Designing a minibinder against a CheX-like protein

The target is a chemotaxis phosphatase CheX-like domain-containing protein from Magnetococcaceae.

Target sequence: MDKDALINALKATVPEVMGTMAWAEVGYAGEEHHDTLTLDQEVGGLIRLLGENEEGLVGISCNKRIASELVSRIVGLSVDELLAEDLIDGVAELTNMICGGMKTKAEMKHLDLSPPVAIIGGSYIAQWKTLNGSEVLTFLLEGENFHVHLSL

Starting binder: EKQEIIALVGGIRFKIEKEDDVIRIKLDKDSEFFDLELVEKYRDEIADVAYAFFGGDDYDIFFEIED

Here is the predicted structure of the unmutated complex.
């Protein structure tokens, strides 16, 4: 899998998903390398990428306020109406939409995507071991960070 | 850990608790697609989430159905 192609696809897909599904304007703040894939925000999502002879990971992470606003818009409920199950289901779907859009924009039709993992907690650190670390893309959404993690 | 972490894999919701070297996966039987066959299908993926929280695979994992 071509890491630069996937990063470029993510940089296009995240604003598109946020704009079309949640009416949210998104800026891009940059990219950092990390030694592991770490989810340590209140909300996380993860999908495993299954290529021909390799695997990758894509994660999302953000605080609960932003996740609730995004999910409420995606499912057509007010934030007051969201149940915990609505939120976690919506985080899983958001992860799906981002990874699916990434796959399409990178033109990787043969790339298989695992079912999404979604995580909601107040304070946690979840780490996946990686062969080559991860790249963390930071997006700005309503004054808050929305992170996308890529490991190949 | 006292603050509960809610996770979802394959449509199955669960909570993760650790006591000493034992991890307990408490499955939510009210999950929309709850089915013991589906739990078996995603058993390794659910365990991987638990391992990610506690930094390794040296733990014994027990699956329970939470009422």
């Amino acid at each position: 899998m071509d890491k630069d192609a996937l990063i470029n696809a993510l940089k296009a897909t995240v604003p598109e998903v946020m704009g079309t599904m949640a009416w949210a304007e998104v800026g891009y703040a940059g990219e950092e390398h990390h030694d592991t894939l770490t989810l340590d925000q209140e909300v996380g999502g993860l999908i495993r990428l299954l290529g021909e002879n390799e695997e990758g990971l894509v994660g999302i992470s953000c605080n609960k306020r932003i996740a609730s606003e995004l999910v409420s818009r995606i499912v057509g409920l007010s934030v007051d109406e969201l149940l915990a199950e609505d939120l976690i289901d919506g985080v899983a779907e958001l992860t799906n939409m981002i990874c699916g859009g990434m796959k399409t924009k990178a033109e990787m039709k043969h790339l298989d995507l695992s079912p999404p993992v979604a995580i909601i907690g107040g304070s946690y650190i979840a780490q996946w071991k990686t062969l080559n670390g991860s790249e963390v893309l930071t997006f700005l959404l309503e004054g808050e960070n929305f992170h996308v993690h890529l490991s190949l | 850990e006292k603050q509960e972490i809610i996770a979802l894999v394959g449509g199955i919701r669960f909570k993760i608790e650790k006591e000493d070297d034992v991890i307990r996966i408490k499955l939510d039987k009210d999950s929309e697609f709850f089915d013991l066959e589906l739990v078996e299908k995603y058993r390794d993926e659910i365990a991987d989430v638990a391992y990610a929280f506690f930094g390794g695979d040296d733990y014994d994992i027990f699956f329970e159905i939470e009422d």

All structures and mutation effects here are computed predictions, not measurements.

The first design, binder Ile6→Val + Gly10→Phe, is predicted to destabilize the complex greatly. In the starting binder, Ile6 packs against target Ile88 and forms a backbone hydrogen bond with Ile120, while loop residue Gly10 grazes target Pro115 and Pro116. Valine shortens a hydrophobic contact and phenylalanine may crowd the prolines, but the variant has no reliable placement in which to check either idea.

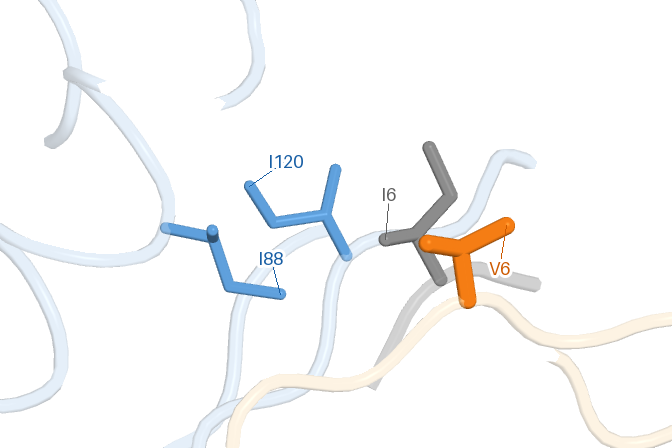
Binder Ile6→Val, overlaid on the starting pose near target Ile88 and Ile120, with the old side chain gray, the new one orange and target residues blue. Each close-up shows one of several predicted models, with close polar atoms joined by dashes; the text follows the consensus of the predictions, so the two can differ.

With Arg13→Gly + Ala52→Leu, the modelled interface deteriorates sharply, and the binder's position is again uncertain. Arg13, on the second strand, originally lies against target Glu85 and Ile88, and glycine removes that side chain. Ala52, in the binder's helix, touches target Ala126 and Trp128 and shares a backbone hydrogen bond with Gln127. Such a close approach may leave little room for leucine.

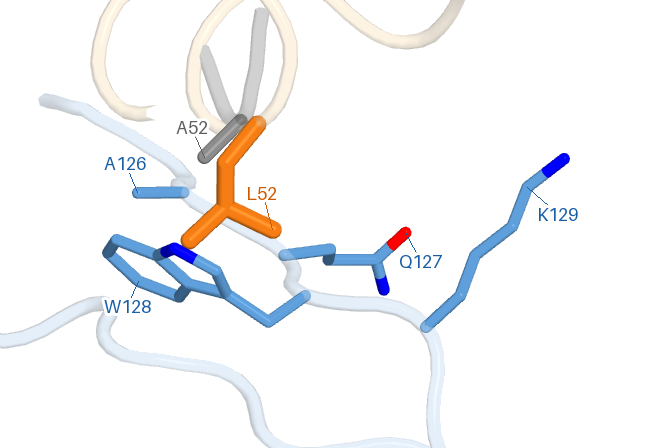
Ala52→Leu, overlaid on the starting pose beside target Ala126, Gln127 and Trp128.

Glu4→Asp + Ala52→Leu is predicted to be strongly destabilizing, with no dependable pose. Binder Glu4 only brushes target Ile120 and Gly121, and aspartate keeps its charge, so suspicion falls on the recurring leucine.

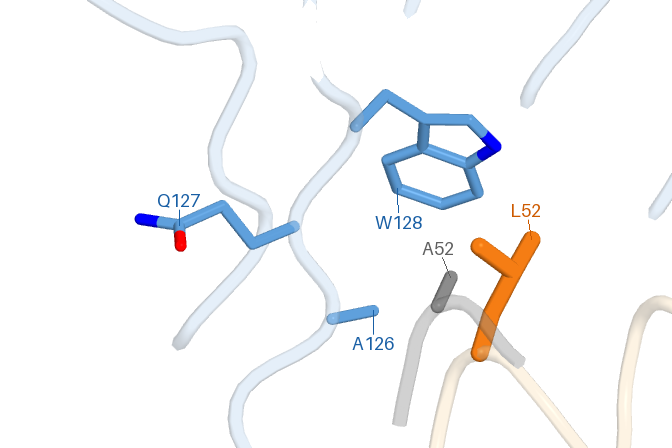
Ala52→Leu with target Ala126, Gln127 and Trp128.

Under Leu8→Ile + Val9→Ala, the modelled interface deteriorates severely and no clear arrangement emerges. In the starting binder, Leu8 contacts target Ile88 and pairs its backbone with Ala118, while Val9 rests on target Val117. Moving one branch point and trimming the neighbouring side chain may spoil this fit.

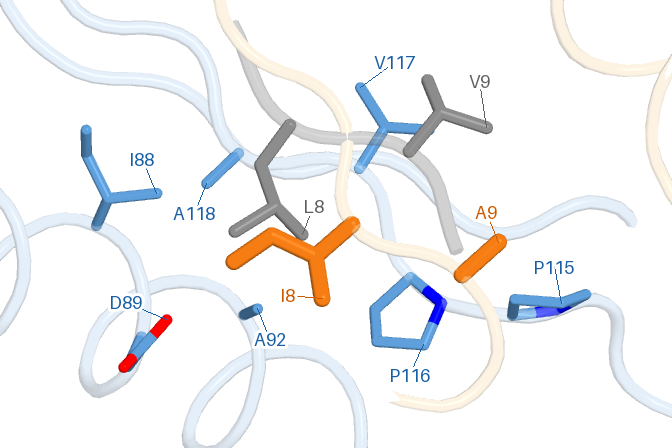
Leu8→Ile + Val9→Ala near target Ile88, Val117 and Ala118.

Ala7→Ile + Ala52→Thr is predicted to destabilize the complex heavily, leaving the pose unresolved. Binder Ala7 skims target Ile88, Ala118 and Ile119. Both mutations put branched side chains where a methyl group sat close to the target, so crowding is plausible.

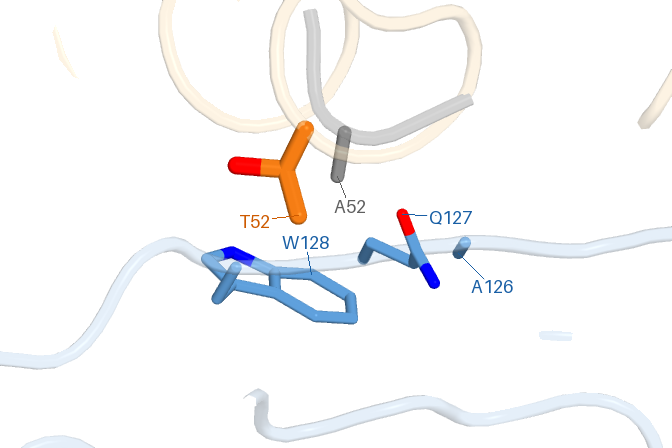
Ala52→Thr, overlaid on the starting pose beside target Ala126, Gln127 and Trp128.

With Ile6→Met + Val9→Tyr, the modelled interface improves greatly. The longer, flexible Met6 keeps the contacts with target Ile88 and Ile120 and also reaches Ala84. Tyr9 covers target Pro115 as well as Val117, and aromatic rings often pack well on proline. Binder Arg13 gains a salt bridge to target Asp89, although binder Asp28 now sits near the like-charged target Glu85. Wider nonpolar coverage probably helps, but the credit cannot be divided. Both mutations carry forward in the best design so far.

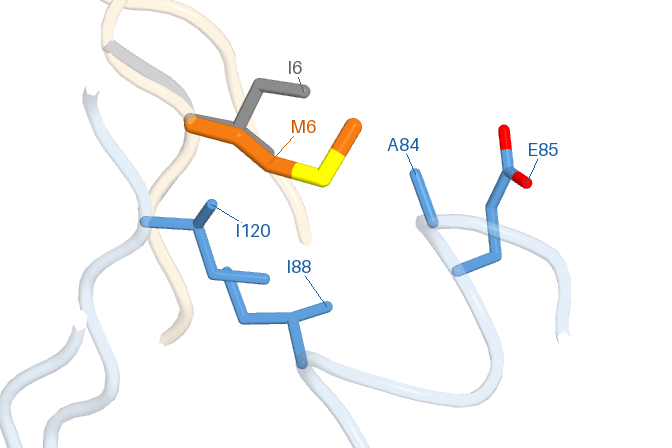
Ile6→Met among target Ala84, Glu85, Ile88 and Ile120.

Adding Leu8→Tyr + Ile25→Val is predicted to destabilize that complex. Binder Tyr8 keeps leucine's packing against target Ile88, Asp89 and Ala92 and adds packing on Ala118, while position 25 has no lasting target contact in either form. The contacts do not explain the loss.

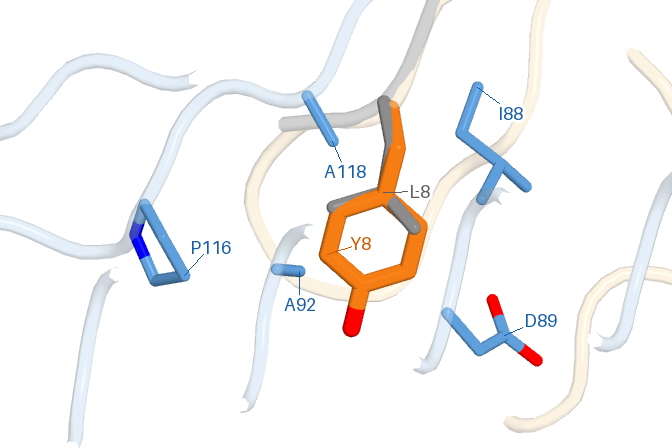
Leu8→Tyr near target Ile88, Asp89, Ala92 and Ala118.

The modelled interface deteriorates with Gln3→Glu + Ala52→Ser. Binder position 3 still makes no stable contact, Ser52 retains the contacts with target Gln127 and Trp128, and binder Ile5 gains one with target Tyr124. No clear cause appears, though a hydroxyl may suit this snug site less well than alanine's methyl.

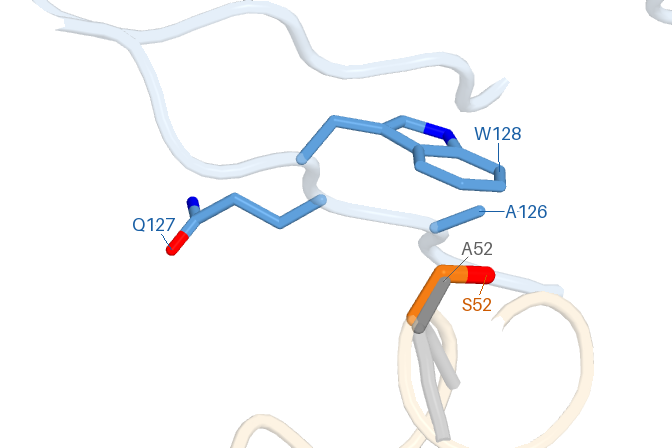
Ala52→Ser beside target Ala126, Gln127 and Trp128.

Gln3→Lys + Phe53→Val is predicted to stabilize the complex. Binder Lys3 forms a hydrogen bond to the backbone of target Ser123, which glutamine lacked. Phe53 packed against target Ile119, Tyr124 and Ala126, whereas valine touches them only lightly. Meanwhile, binder Ile5 settles against Tyr124 and binder Val49 against Ile119, so removing the ring may let other side chains fit. This becomes the best design so far, and both mutations are kept.

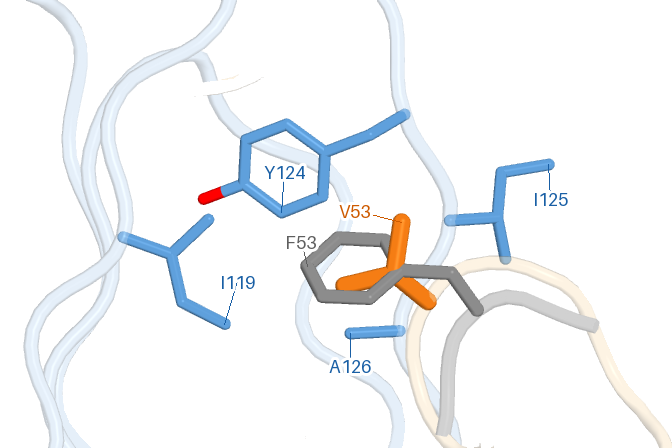
Phe53→Val near target Ile119, Tyr124, Ile125 and Ala126.

With Leu8→Lys + Gly10→Ala, the modelled interface deteriorates. Binder Ala10 presses more firmly on target Pro115 than glycine did, and Lys8 forms a salt bridge with target Asp89 but gives up leucine's packing on Ile88 and Ala92. The charge pair may not repay the lost hydrophobic contact.

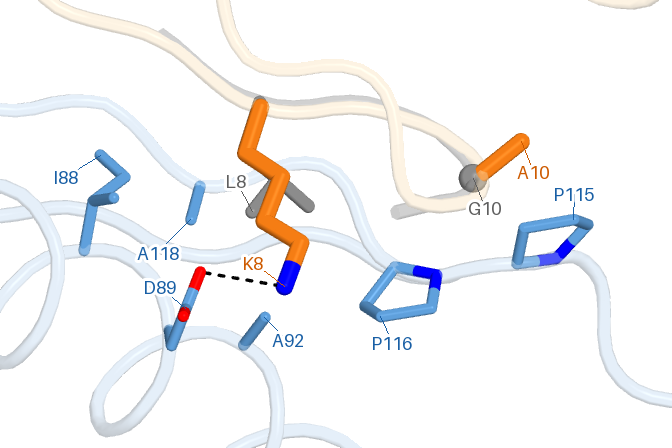
Leu8→Lys + Gly10→Ala near target Ile88, Asp89, Ala92 and Pro115.

Ala7→Val + Leu8→Lys is predicted to destabilize the complex. Binder Val7, like alanine, only grazes the target. Lys8 bridges to target Asp89 and this time retains Ile88, but again misses Ala92. Binder Val49 also loses target Ile119.

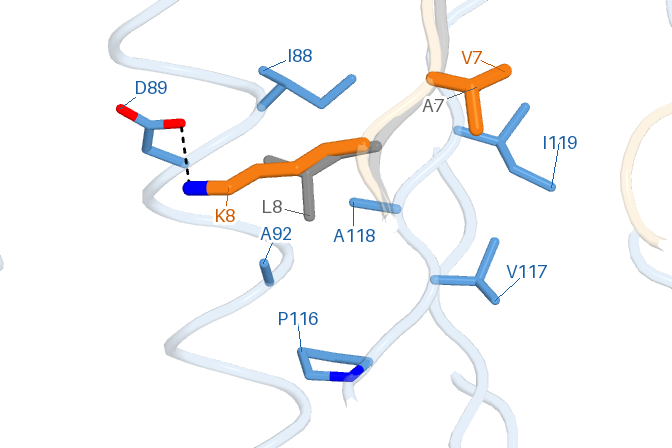
Ala7→Val + Leu8→Lys near target Ile88, Asp89, Ala92 and Ala118.

Ile5→Ala + Ala7→Val makes the modelled interface deteriorate. Binder Ala5 still reaches target Tyr124, and Val7 adds little. Binder Glu4 and Val53 gain contacts, but Leu8 loses target Ala92 and Val49 loses target Ile119, suggesting an unhelpful shift in packing.

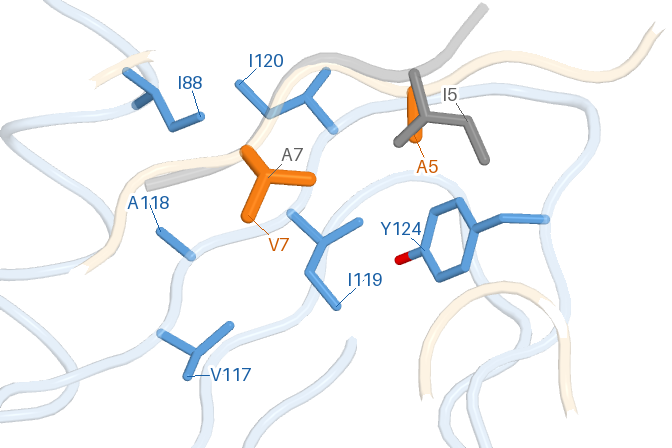
Ile5→Ala + Ala7→Val near target Ala118, Ile119 and Tyr124.

The pair Ala7→Val + Arg13→Tyr is predicted to destabilize the complex. Binder Tyr13 keeps the packing on target Glu85 and Ile88 but exchanges the Asp89 salt bridge for a hydrogen bond, and a neutral ring probably suits this acidic patch less well. As in the other Val7 designs, the target's Ala92 loses its contact with position 8, and its Ile119 loses Val49.

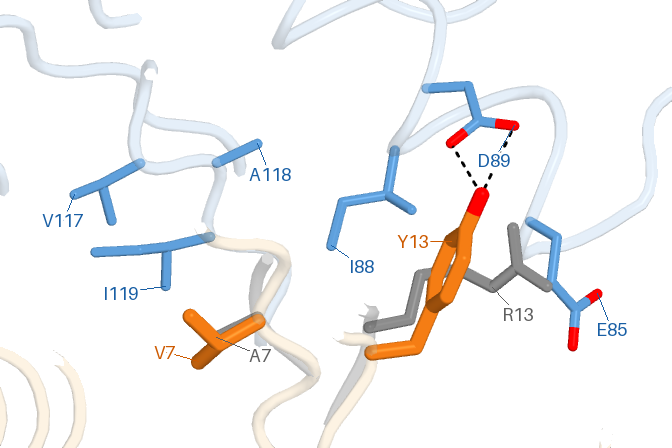
Ala7→Val + Arg13→Tyr near target Glu85, Ile88, Asp89 and Ala118.

With Arg13→Tyr + Val53→Phe, the modelled interface deteriorates sharply. Binder Tyr13 again forfeits the salt bridge. Phe53 regains its packing on target Ile119, Tyr124 and Ala126, yet binder Leu8 slips off target Asp89 and Ala92. The loss exceeds that of the previous Tyr13 design, hinting that the ring at 53 costs contacts elsewhere.

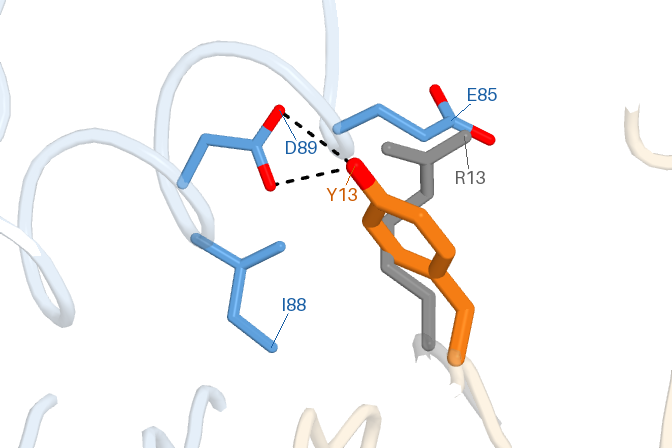
Arg13→Tyr beside target Glu85, Ile88 and Asp89.

Ile5→Ala + Leu8→Lys is predicted to destabilize the complex. Binder Ala5 loses isoleucine's packing on target Tyr124, and Lys8 once more gains the Asp89 salt bridge while dropping Ala92. That trade recurs with different partner mutations, which strengthens the case for leucine.

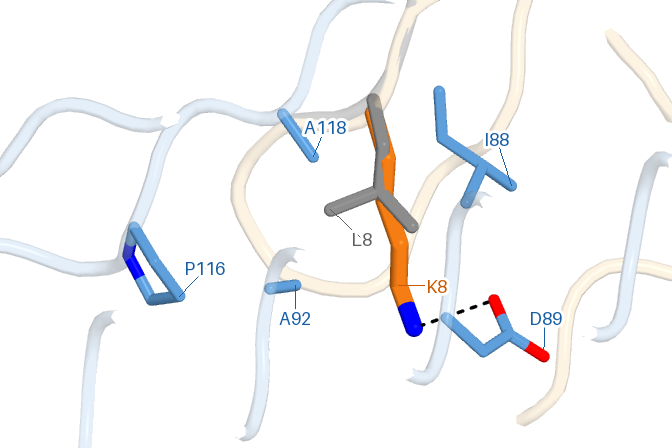
Leu8→Lys near target Ile88, Asp89 and Ala92.

With Ala7→Val + Val53→Tyr, the modelled interface deteriorates severely. Binder Val7 now packs on target Ile119 and Tyr53 on target Tyr124, where the old residues touched only lightly. However, binder Met6 loses target Glu85, Leu8 loses Asp89 and Ala92, and binder Glu32 approaches the like-charged Asp89. As with phenylalanine, a large ring at 53 may pull the binder's first strand out of its best fit.

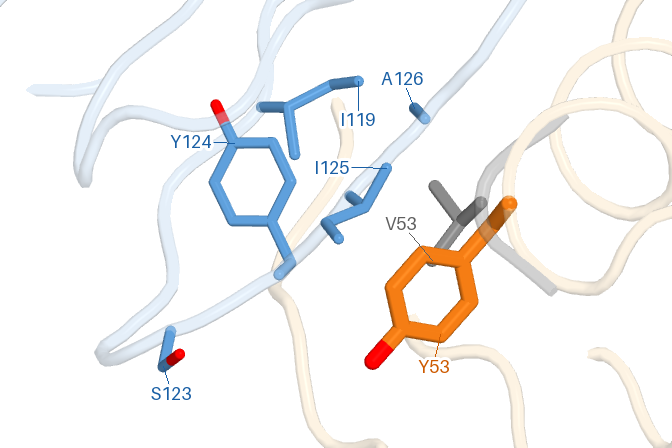
Val53→Tyr near target Ile119, Tyr124 and Ala126.

The best design overall carries Gln3→Lys + Ile6→Met + Val9→Tyr + Phe53→Val. Its interface is confidently modelled and greatly improved over the start, though real binding is untested.

Final binder: EKKEIMALYGGIRFKIEKEDDVIRIKLDKDSEFFDLELVEKYRDEIADVAYAVFGGDDYDIFFEIED

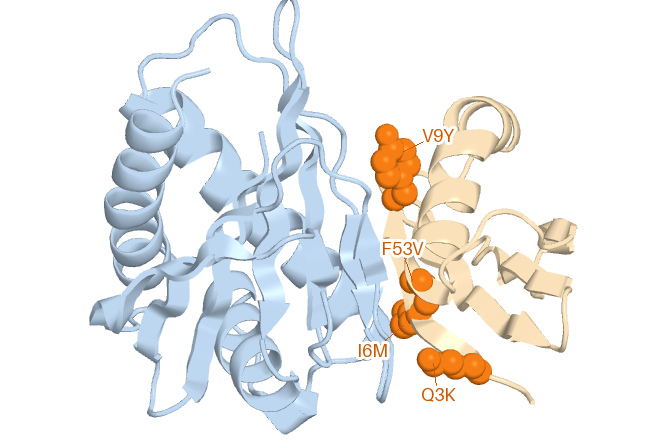
The final complex, with the target pale blue, the binder pale orange and side chains that differ from the start as orange spheres.

The predictions favor a binder whose first strand pairs with target Ala118 and Ile120 through the backbones of positions 8 and 6. Along that strand, they favor flexible, nonpolar methionine at 6 against target Ala84 and Ile88, leucine at 8 against Ile88 and Ala92, and tyrosine at 9 over Pro115 and Val117. Lys3 supplies a hydrogen bond to target Ser123, Ile5 covers Tyr124, and positively charged Arg13 complements Asp89. In the binder's helix, compact side chains are preferred: Val49 against target Val117 and Ile119, Ala52 beside Gln127 and Trp128, and valine at 53.

The predictions argue against enlarging positions 7 or 52, placing an aromatic ring at 53, shrinking Ile5, or replacing Leu8 or Arg13. Because every mutation was tried in a pair, these preferences are inferences, firmest where the same pattern recurs with different partners.